# Fitting a nanobody to a DUF4911 protein

A phenylalanine sits in a loop between two helices of our target, a DUF4911 domain-containing protein from Veillonellaceae. Around it lie aliphatic side chains and several acidic ones, giving a binder both greasy and charged surface to work with.

The target sequence, which may be one domain of the protein, is: MLFEEYVYFQVEPSQMTLVNRITEGFDHMGVLTALNGRKGTACLRTTADTAAEARQLLRDLPIDVRFLTYAEALRESE

The starting binder, a 117-residue nanobody, is: QVQLVESGGGLVQPGGSLRLSCAASRSISSFGMLGWYRQAPGKERESVASHFRGDIIVYADSVKGRFTISRDNAKNTVYLQMNSLKPEDTAVYYCTTLDSRGSSTSWGQGTQVTVSS

In silico complex, binder last:
Amino acid sequence: MLFEEYVYFQVEPSQMTLVNRITEGFDHMGVLTALNGRKGTACLRTTADTAAEARQLLRDLPIDVRFLTYAEALRESE
Amino acid sequence: QVQLVESGGGLVQPGGSLRLSCAASRSISSFGMLGWYRQAPGKERESVASHFRGDIIVYADSVKGRFTISRDNAKNTVYLQMNSLKPEDTAVYYCTTLDSRGSSTSWGQGTQVTVSS
């Protein structure tokens, strides 16, 4: 089930594994779930309390990350 | 709180090398990320090299093969070895950290690198 409090984003599909490995190294960042591997659509399964920190981490990565709204994420996951 | 002090910048000719150091005021072994960023005049700050927990290292495409990030936990120091320097590398270089929760801990004053004839 996809909740609105998760952090939704897209990366180049080839970078999905790298992003997953990076996020696994941080405490309480949430589990990364691939929503559409072909499009590079994923989420971090955050809580309301951790979502802001997760967004900041993704924004600070040397990787092009496009954040999605909940509605966009549902469309991009097909 | 962690304090970070960058050093090692200077004026160098194109093709030259510099080694930047970032001394931390406490242990760096538990941080989630140790990184180097740079900011050129009139540009936004950009990531150059990041050393994540688990020995995951990511470089900006513009520096791959020329720059190497490394760490010395015993000295609480992060290094950036910069080879084959180009005028485009001219910037103030900053060291930063993210703690284990991904929160930024500190930024130093930066160290100027100037690459010109």
């Amino acid at each position: 089930m996809l909740f609105e409090e998760y952090v939704y984003f897209q990366v180049e599909p080839s970078q999905m594994t790298l992003v997953n490995r990076i996020t696994e190294g941080f405490d309480h960042m949430g589990v990364l779930t691939a929503l559409n591997g072909r499009k590079g659509t994923a989420c971090l399964r955050t809580t309301a309390d951790t979502a802001a920190e997760a967004r900041q981490l993704l924004r600070d990565l040397p990787i092009d990350v496009r954040f999605l709204t909940y509605a966009e994420a549902l469309r991009e996951s097909e | 709180q962690v304090q970070l002090v960058e050093s090692g910048g200077g004026l160098v000719q194109p093709g030259g090398s510099l080694r930047l150091s970032c001394a931390a005021s406490r242990s760096i072994s538990s941080f989630g990320m140790l990184g180097w960023y740079r900011q050129a005049p009139g540009k936004e700050r950009e990531s150059v090299a990041s050393h994540f927990r688990g020995d995951i290292i990511v470089y900006a495409d513009s520096v791959k093969g020329r720059f190497t990030i490394s760490r010395d936990n015993a000295k609480n120091t992060v290094y950036l070895q910069m080879n084959s320097l180009k005028p485009e590398d001219t910037a103030v270089y900053y060291c930063t950290t993210l703690d284990s929760r991904g929160s930024s801990t500190s930024w130093g004053q930066g160290t100027q690198v100037t690459v010109s004839s």

Structures are modelled, and every verdict on whether binding rises, falls or holds comes from computation rather than measurement. Residues are numbered sequentially along each chain, not by an antibody scheme. Each step makes substitutions in the parent, the best design so far, and is compared with it.

At the outset, the binder's CDR2 loop lays Phe52, Ile56 and Val58 against the target's Leu18, Arg21, Ile22, Phe26, Leu61 and Pro62, while its Arg53 pairs with target Asp27. From CDR3, Leu98 leans on Phe26, Ser100 hydrogen-bonds to Asp27, and Arg101 pairs with target Glu53. Framework Tyr37 bonds to the backbone of target Asp60.

Step 1. With S50R, F52S and L98F, predicted binding is sharply reduced, and no reliable pose emerges. In the parent, binder Phe52 rests on the target's Ile22, Phe26 and Leu61, a patch that serine is too small and polar to cover. Arginine also brings bulk and charge near target Pro62, and the bigger ring at 98 must fit beside Phe26. Any of these could be responsible.

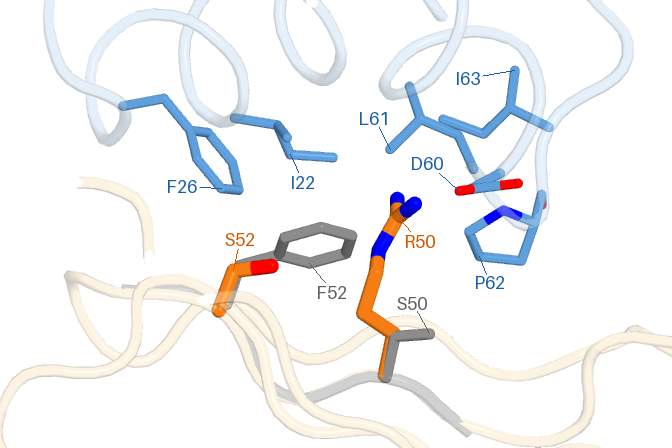
F52S and S50R on the parent's pose near target Ile22, Phe26, Leu61 and Pro62, with old side chains gray, new ones orange and target residues blue. Here and below, any dashes link polar atoms that lie close in one sampled model; the text follows the consensus of the predictions, so the two can differ.

Step 2. R53L, G54A and R101K leave predicted binding reduced. Binder Leu53 lies against the target's Gly25 and Phe26, but cannot make arginine's hydrogen bond to the Gly25 backbone or its salt bridge with Asp27. Lys101 keeps a positive charge yet trades target His28 and Glu53 for contact with Asp27, and Ala54 has no lasting partner. Losing both salt bridges plausibly outweighs new contacts at target Asp60.

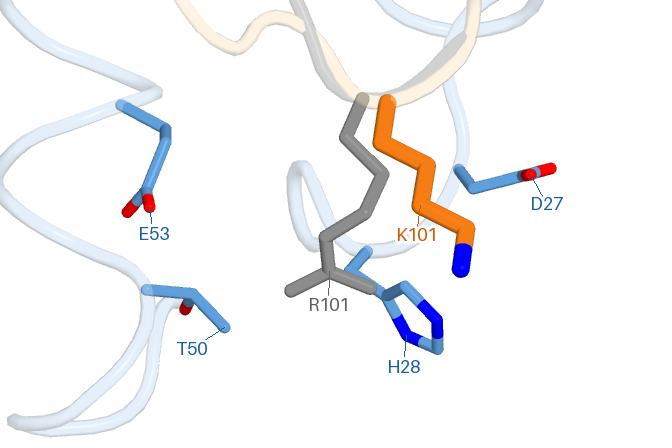
R101K beside target Asp27, His28 and Glu53.

Step 3. Under G54E, V58G and R101H, predicted binding is greatly reduced. The complex cannot be placed with confidence, so only the parent offers clues. Glycine removes the side chain that covers target Leu18 and Pro62, while histidine is short and mostly neutral, a poor substitute for arginine opposite Glu53. The role of the new glutamate near target Arg21 is unclear.

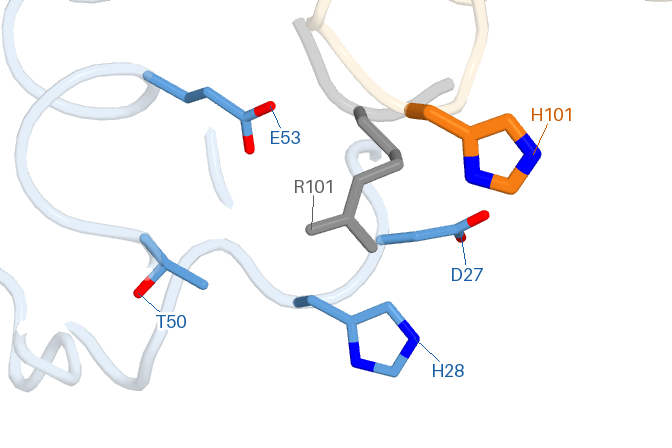
R101H laid onto the parent's pose, with target Asp27, His28 and Glu53.

Step 4. L98Y and G102P together give reduced predicted binding. Binder Tyr98 meets target Phe26 just as leucine did, while Pro102 loses even glycine's glancing touch on Phe26 and Met29. Binder Ser103 gains contact with target Glu53, but Asp27 loses its bonds to both Arg53 and Ser100. Here the loop seems to give up polar contacts for little in return.

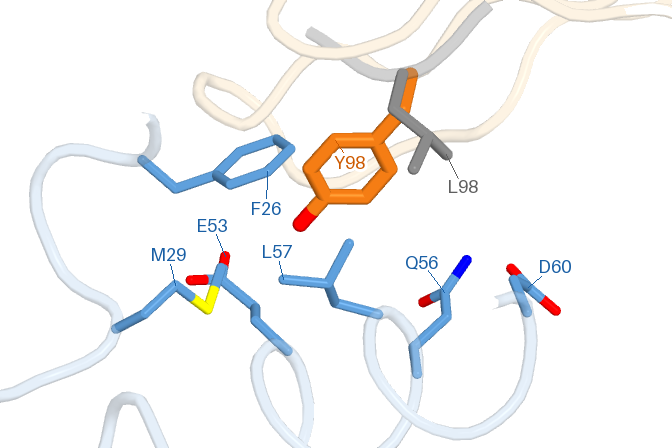
L98Y among target Phe26, Leu57 and Asp60.

Step 5. After S100A and G102N, predicted binding is essentially unchanged, and the parent stays. Alanine lacks the hydroxyl that bonded to target Asp27 but keeps the main-chain bond, suggesting that the hydroxyl is dispensable. Asn102 only grazes target His28 and Glu53. Binder Arg101 exchanges its salt bridge for a backbone hydrogen bond to His28, and Phe52 slips off target Phe26.

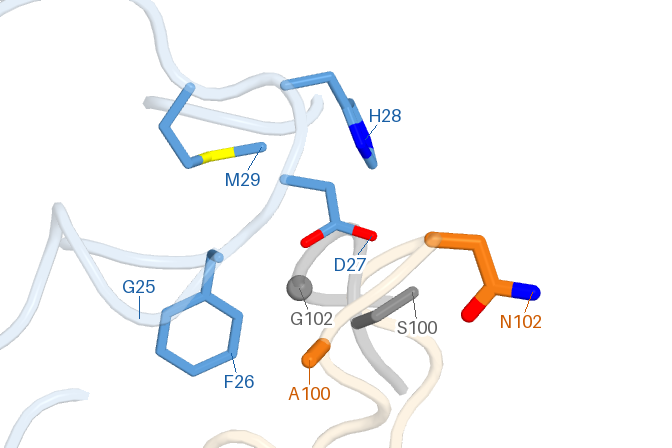
S100A and G102N along target Phe26, Asp27, His28 and Met29.

Step 6. The substitutions are M33R, L34V and G102P, and predicted binding is reduced. In CDR1, Arg33 forms a salt bridge with target Asp60 where methionine only brushed Phe26, but the binder's Arg53 loses its bridge to Asp27. Position 34 stays out of the interface, and Pro102 merely skims target His28. A new charge pair does not guarantee a net gain.

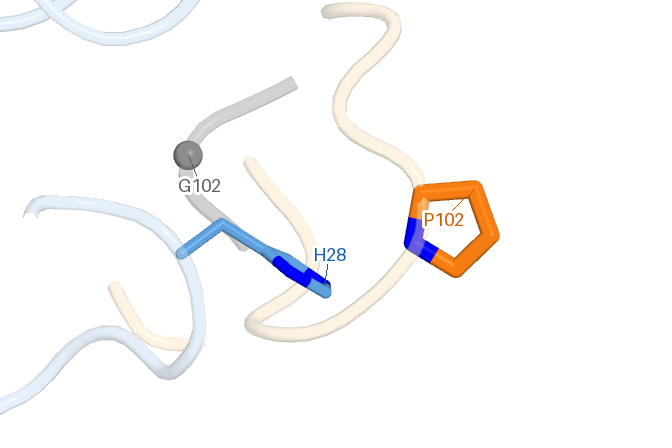
G102P near target His28, with the old binder laid onto the new pose.

Step 7. Combining S50R, L98W and S100T leaves predicted binding much reduced, with no trustworthy pose. Tryptophan is far larger than the leucine that touched target Phe26, and threonine adds a branch where the binder's main chain meets Asp27. As in step 1, the pose is lost with arginine at 50, which hints at limited room near target Pro62 without isolating the cause.

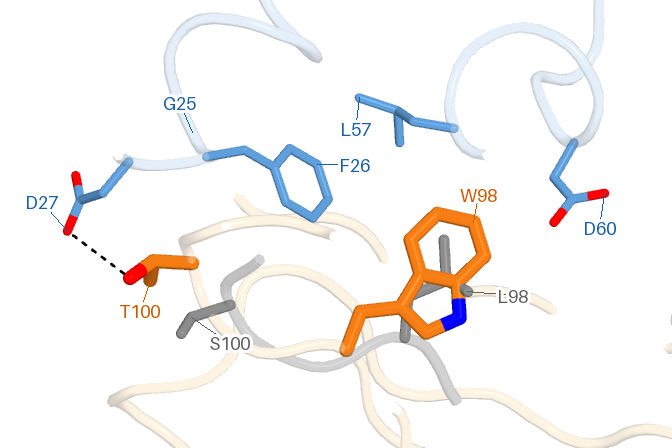
S100T and L98W near target Phe26, Asp27, Leu57 and Asp60.

Step 8. For S100W with R101H, predicted binding is strongly reduced. Binder Trp100 keeps the main-chain bond to target Asp27 and lies against that residue, and His101 still touches His28. However, the salt bridges from binder 101 to Glu53 and from Arg53 to Asp27 both disappear. Aromatic bulk appears to be poor compensation on this acidic edge.

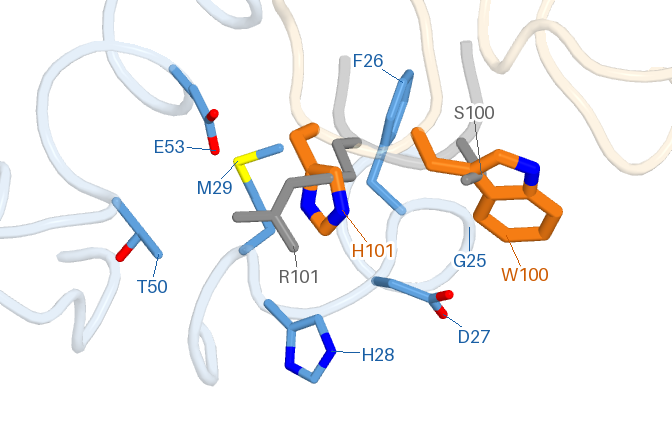
R101H and S100W beside target Asp27, His28 and Glu53.

Step 9. With F52P, G54I and G102H, predicted binding is reduced. Binder Pro52 still reaches target Ile22 and Leu61 but not Phe26, while Ile54 and His102 contribute little contact. The nanobody shifts, gaining contacts at target Asp60 and Pro62 and losing bonds to Gly25 and Asp27. A small ring at 52 may be unable to span the hydrophobic patch.

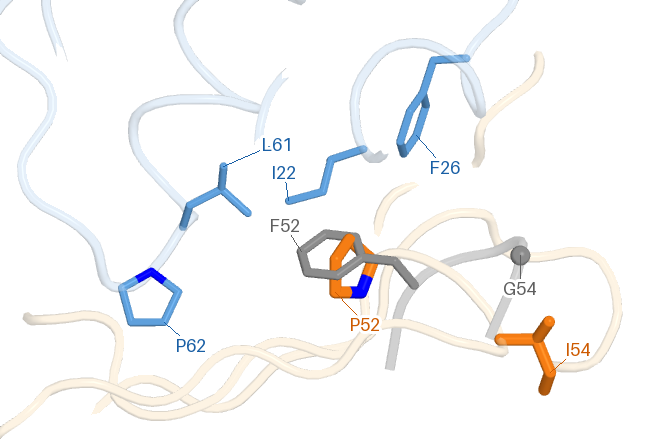
F52P and G54I with target Ile22, Phe26, Leu61 and Pro62.

Step 10. G32A, I56Y and S100H leave predicted binding steeply reduced, and the model finds no convincing placement. In the parent, binder Ile56 fits against Arg21 and Ile22 on a target helix, Gly32 sits near Phe26, and Ser100 bonds to Asp27. All three replacements are larger, so crowding is a reasonable guess.

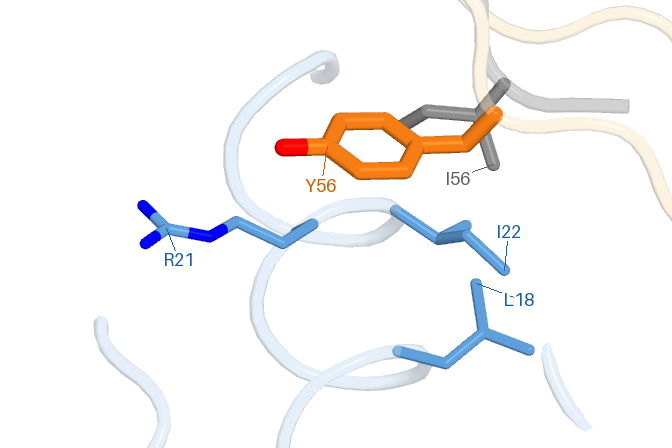
I56Y beside target Leu18, Arg21 and Ile22.

Step 11. When F52H, R53M and D99P go in, predicted binding is reduced. The more polar His52 holds only target Ile22, letting go of Phe26 and Leu61. Met53 loses arginine's bonds to Gly25 and Asp27, and Pro99 just grazes Phe26, as aspartate did. The binder shifts, bringing Leu98 onto target Glu53 and Leu57 but breaking Arg101's salt bridge. Thinner hydrophobic cover and lost charge pairs probably both count.

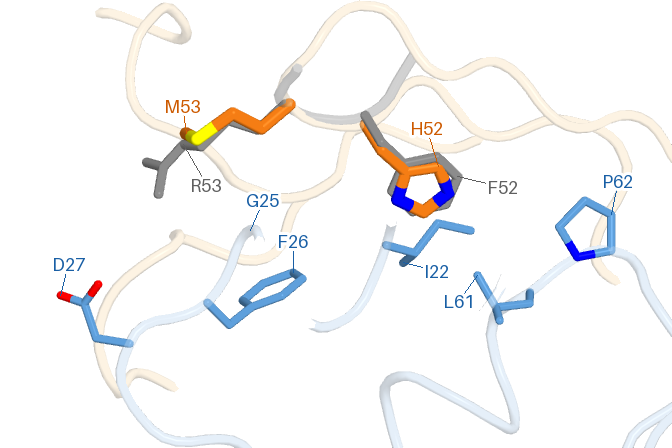
F52H and R53M near target Ile22, Gly25, Phe26 and Asp27.

Step 12. With F52W and G102P, predicted binding is improved, and this design becomes the parent. Binder Trp52 keeps the target's Ile22, Phe26 and Leu61 and extends to Leu57 and Pro62. Pro102 now nestles against target Phe26, Met29, Glu53, Gln56 and Leu57. The added packing apparently outweighs the loss of Asp27's bonds to Arg53 and Ser100. Proline found no such seat in steps 4 and 6, so its fit may depend on the tryptophan, which is not tested alone.

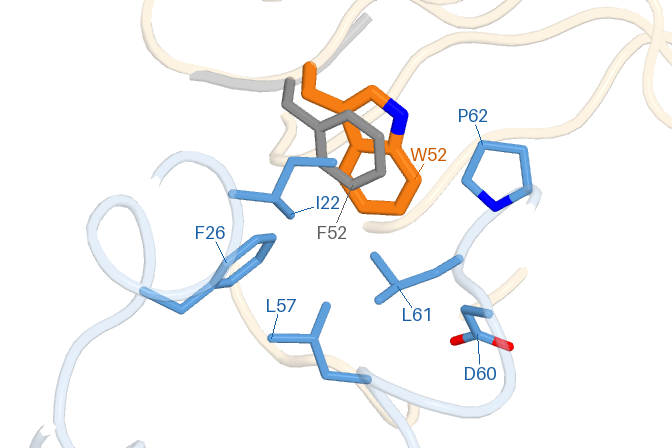
F52W among target Ile22, Phe26, Leu57, Leu61 and Pro62.

Step 13. L98Y, S100A and T105V yield greatly improved predicted binding, and all three pass into the new parent. Binder Tyr98 retains leucine's contacts with target Phe26 and Asp60 and adds a hydrogen bond to Asp60. Framework Tyr37 and Ser47 also bond to that residue's side chain and backbone, respectively, though Trp52 leaves Pro62. Ala100 and Val105 hardly touch the target. The network around Asp60 is the likeliest explanation, and since Tyr98 made no such bond in step 4, context seems to matter.

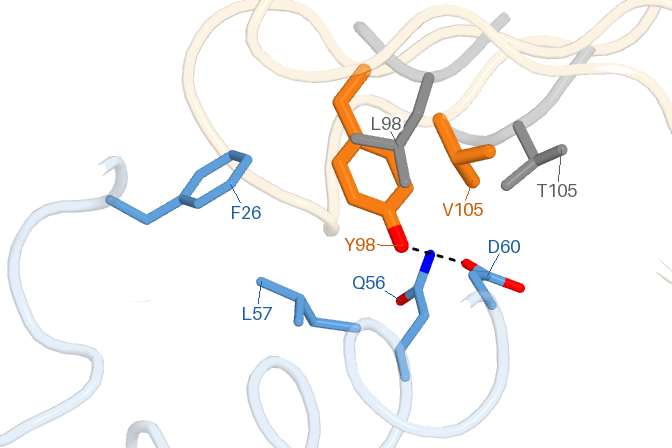
L98Y and T105V with target Phe26, Gln56, Leu57 and Asp60.

Step 14. Following G32Y, Y59S and P102S, predicted binding is drastically reduced, with no dependable pose. The parent's Pro102 lies across target Phe26, Met29 and the neighbouring helix, and its backbone bonds to Gln56. Serine offers less nonpolar surface and less rigidity. A tyrosine added near Phe26, or the one removed near Pro62, could also contribute.

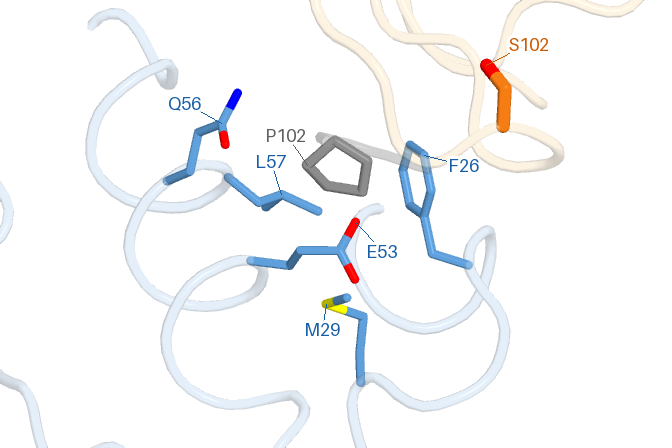
P102S laid onto the parent's pose among target Phe26, Met29, Gln56 and Leu57.

Step 15. With G32M, R53Y and P102T, predicted binding is heavily reduced, and the pose is again uncertain. Threonine is close to proline in size but cannot constrain the backbone as a ring does. Tyrosine replaces the arginine that bonded to target Gly25, and methionine adds bulk beside Phe26. Their separate effects cannot be untangled.

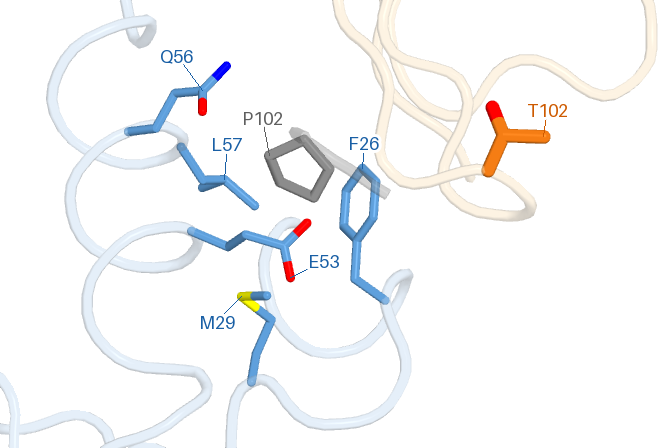
P102T on the parent's pose, with target Phe26, Met29, Glu53 and Leu57.

Step 16. V58L, Y98R and P102S result in reduced predicted binding. Binder Arg98 touches target Phe26 and Leu57 and pairs with Asp60, but Tyr37 and Ser47 lose their hold on that aspartate. Ser102 keeps only a faint touch on target Glu53, and Leu58 retains Pro62 while dropping Leu18. New backbone bonds to target Arg21 and Asp27 do not seem to repay the lost packing.

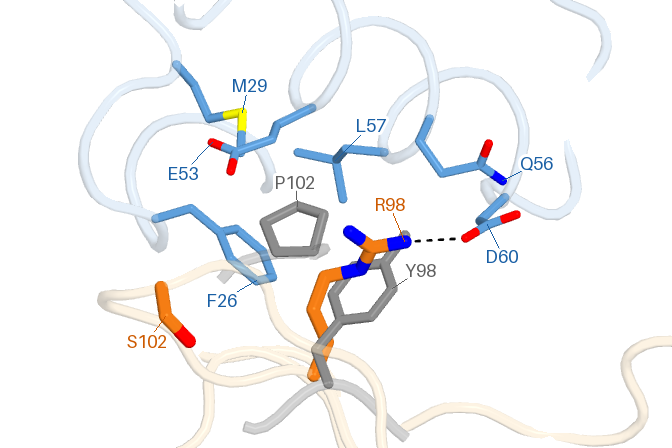
Y98R and P102S near target Phe26, Glu53, Leu57 and Asp60.

Step 17. On adding G54A, Y59W and A100I, predicted binding is substantially reduced. Binder Ala54 and Trp59 make no persistent contact. Ile100 gains target Phe26, Met29 and Leu57, Trp52 gains Pro62 and Tyr98 gains Leu57, yet Tyr37 and Ser47 release Asp60. Isoleucine may be intruding on the surface Pro102 uses and nudging the framework away.

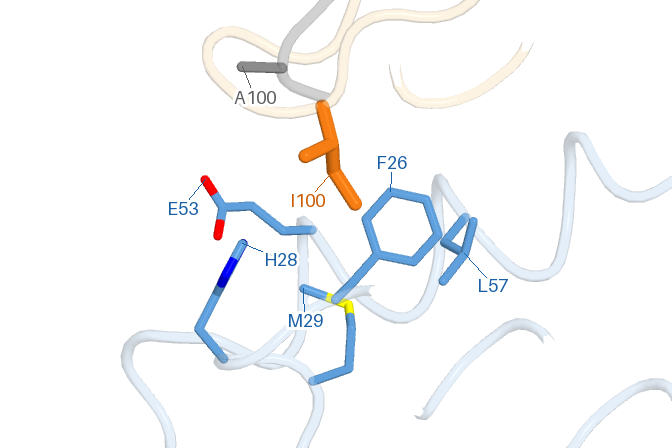
A100I beside target Phe26, Met29 and Leu57, with the old binder laid onto the new pose.

Step 18. Y59W, P102F and S103R leave predicted binding severely reduced, without a credible pose. The parent's Ser103 bonds to target Glu53 through both backbone and hydroxyl, a close fit that arginine may be too long to reproduce despite its complementary charge. Phenylalanine may overfill proline's seat, while binder position 59 had little contact to lose.

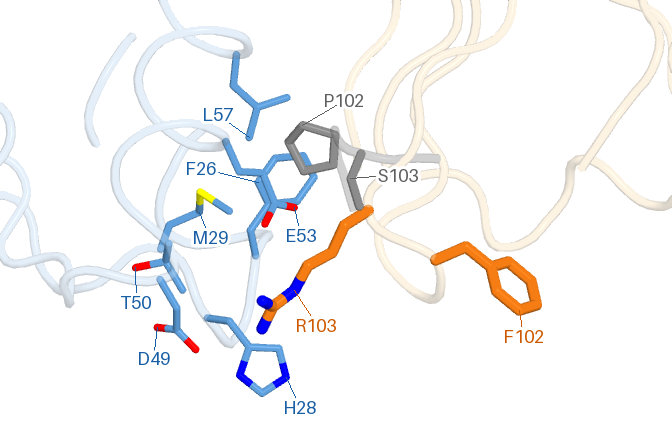
S103R and P102F near target Phe26, Met29, Glu53 and Leu57.

Step 19. With R101T and P102V, predicted binding is markedly reduced, and no pose is well supported. Threonine has neither the reach nor the charge of binder Arg101, which lies on target His28 and pairs with Glu53. Valine is nonpolar like proline but lacks its ring, so the loop may lose its shape along with a salt bridge.

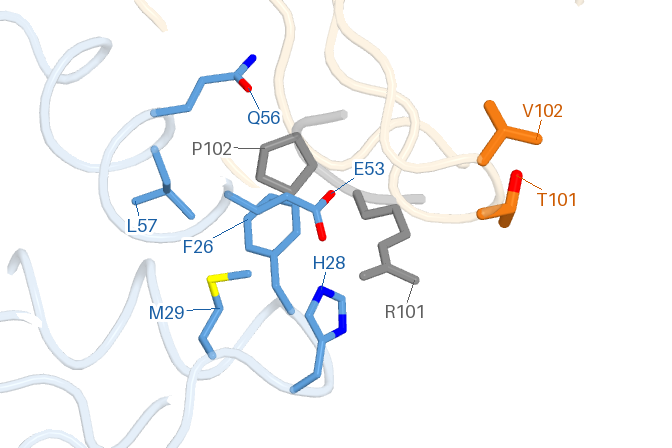
P102V and R101T laid onto the parent's pose, with target Phe26, His28, Met29 and Glu53.

The best design overall comes from step 13. It carries F52W, L98Y, S100A, G102P and T105V, its interface is modelled with confidence, and its predicted binding is greatly improved over the start.

Its sequence is: QVQLVESGGGLVQPGGSLRLSCAASRSISSFGMLGWYRQAPGKERESVASHWRGDIIVYADSVKGRFTISRDNAKNTVYLQMNSLKPEDTAVYYCTTYDARPSSVSWGQGTQVTVSS

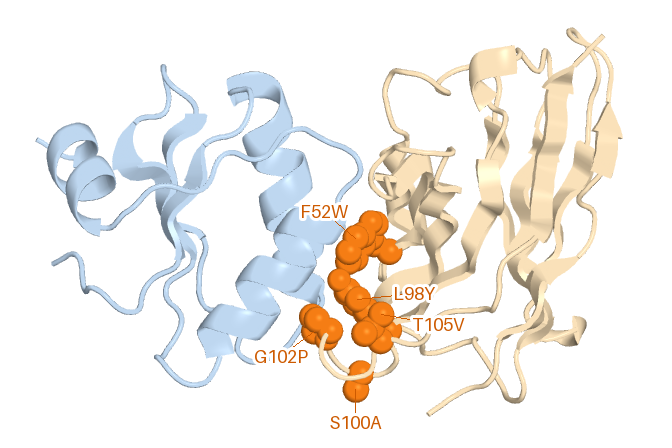
The whole final complex, with the target pale blue, the binder pale orange and side chains that differ from the start as orange spheres.

For this target, the predictions favor surrounding Phe26 with rings: tryptophan at binder position 52, which also covers Ile22, Leu57 and Leu61, tyrosine at 98, and proline at 102, which reaches Met29 and the adjacent helix. The binder's aliphatic Ile56 and Val58 extend the cover over target Leu18, Ile22 and Pro62. These preferences emerge in combination, so the residues are best treated as a set.

At the rim, the predictions favor hydrogen bonds from binder Tyr37, Ser47 and Tyr98 to target Asp60, a long cationic Arg101 and a small polar Ser103 facing Glu53, and Arg53 bonding to the backbone of target Gly25. Bonds to target Asp27 appear expendable once the core is well packed. The predictions argue against small or polar residues at binder 52, replacing Pro102, shortening Arg101, and adding bulk at 32, 50 or 100, although each is seen only alongside other substitutions.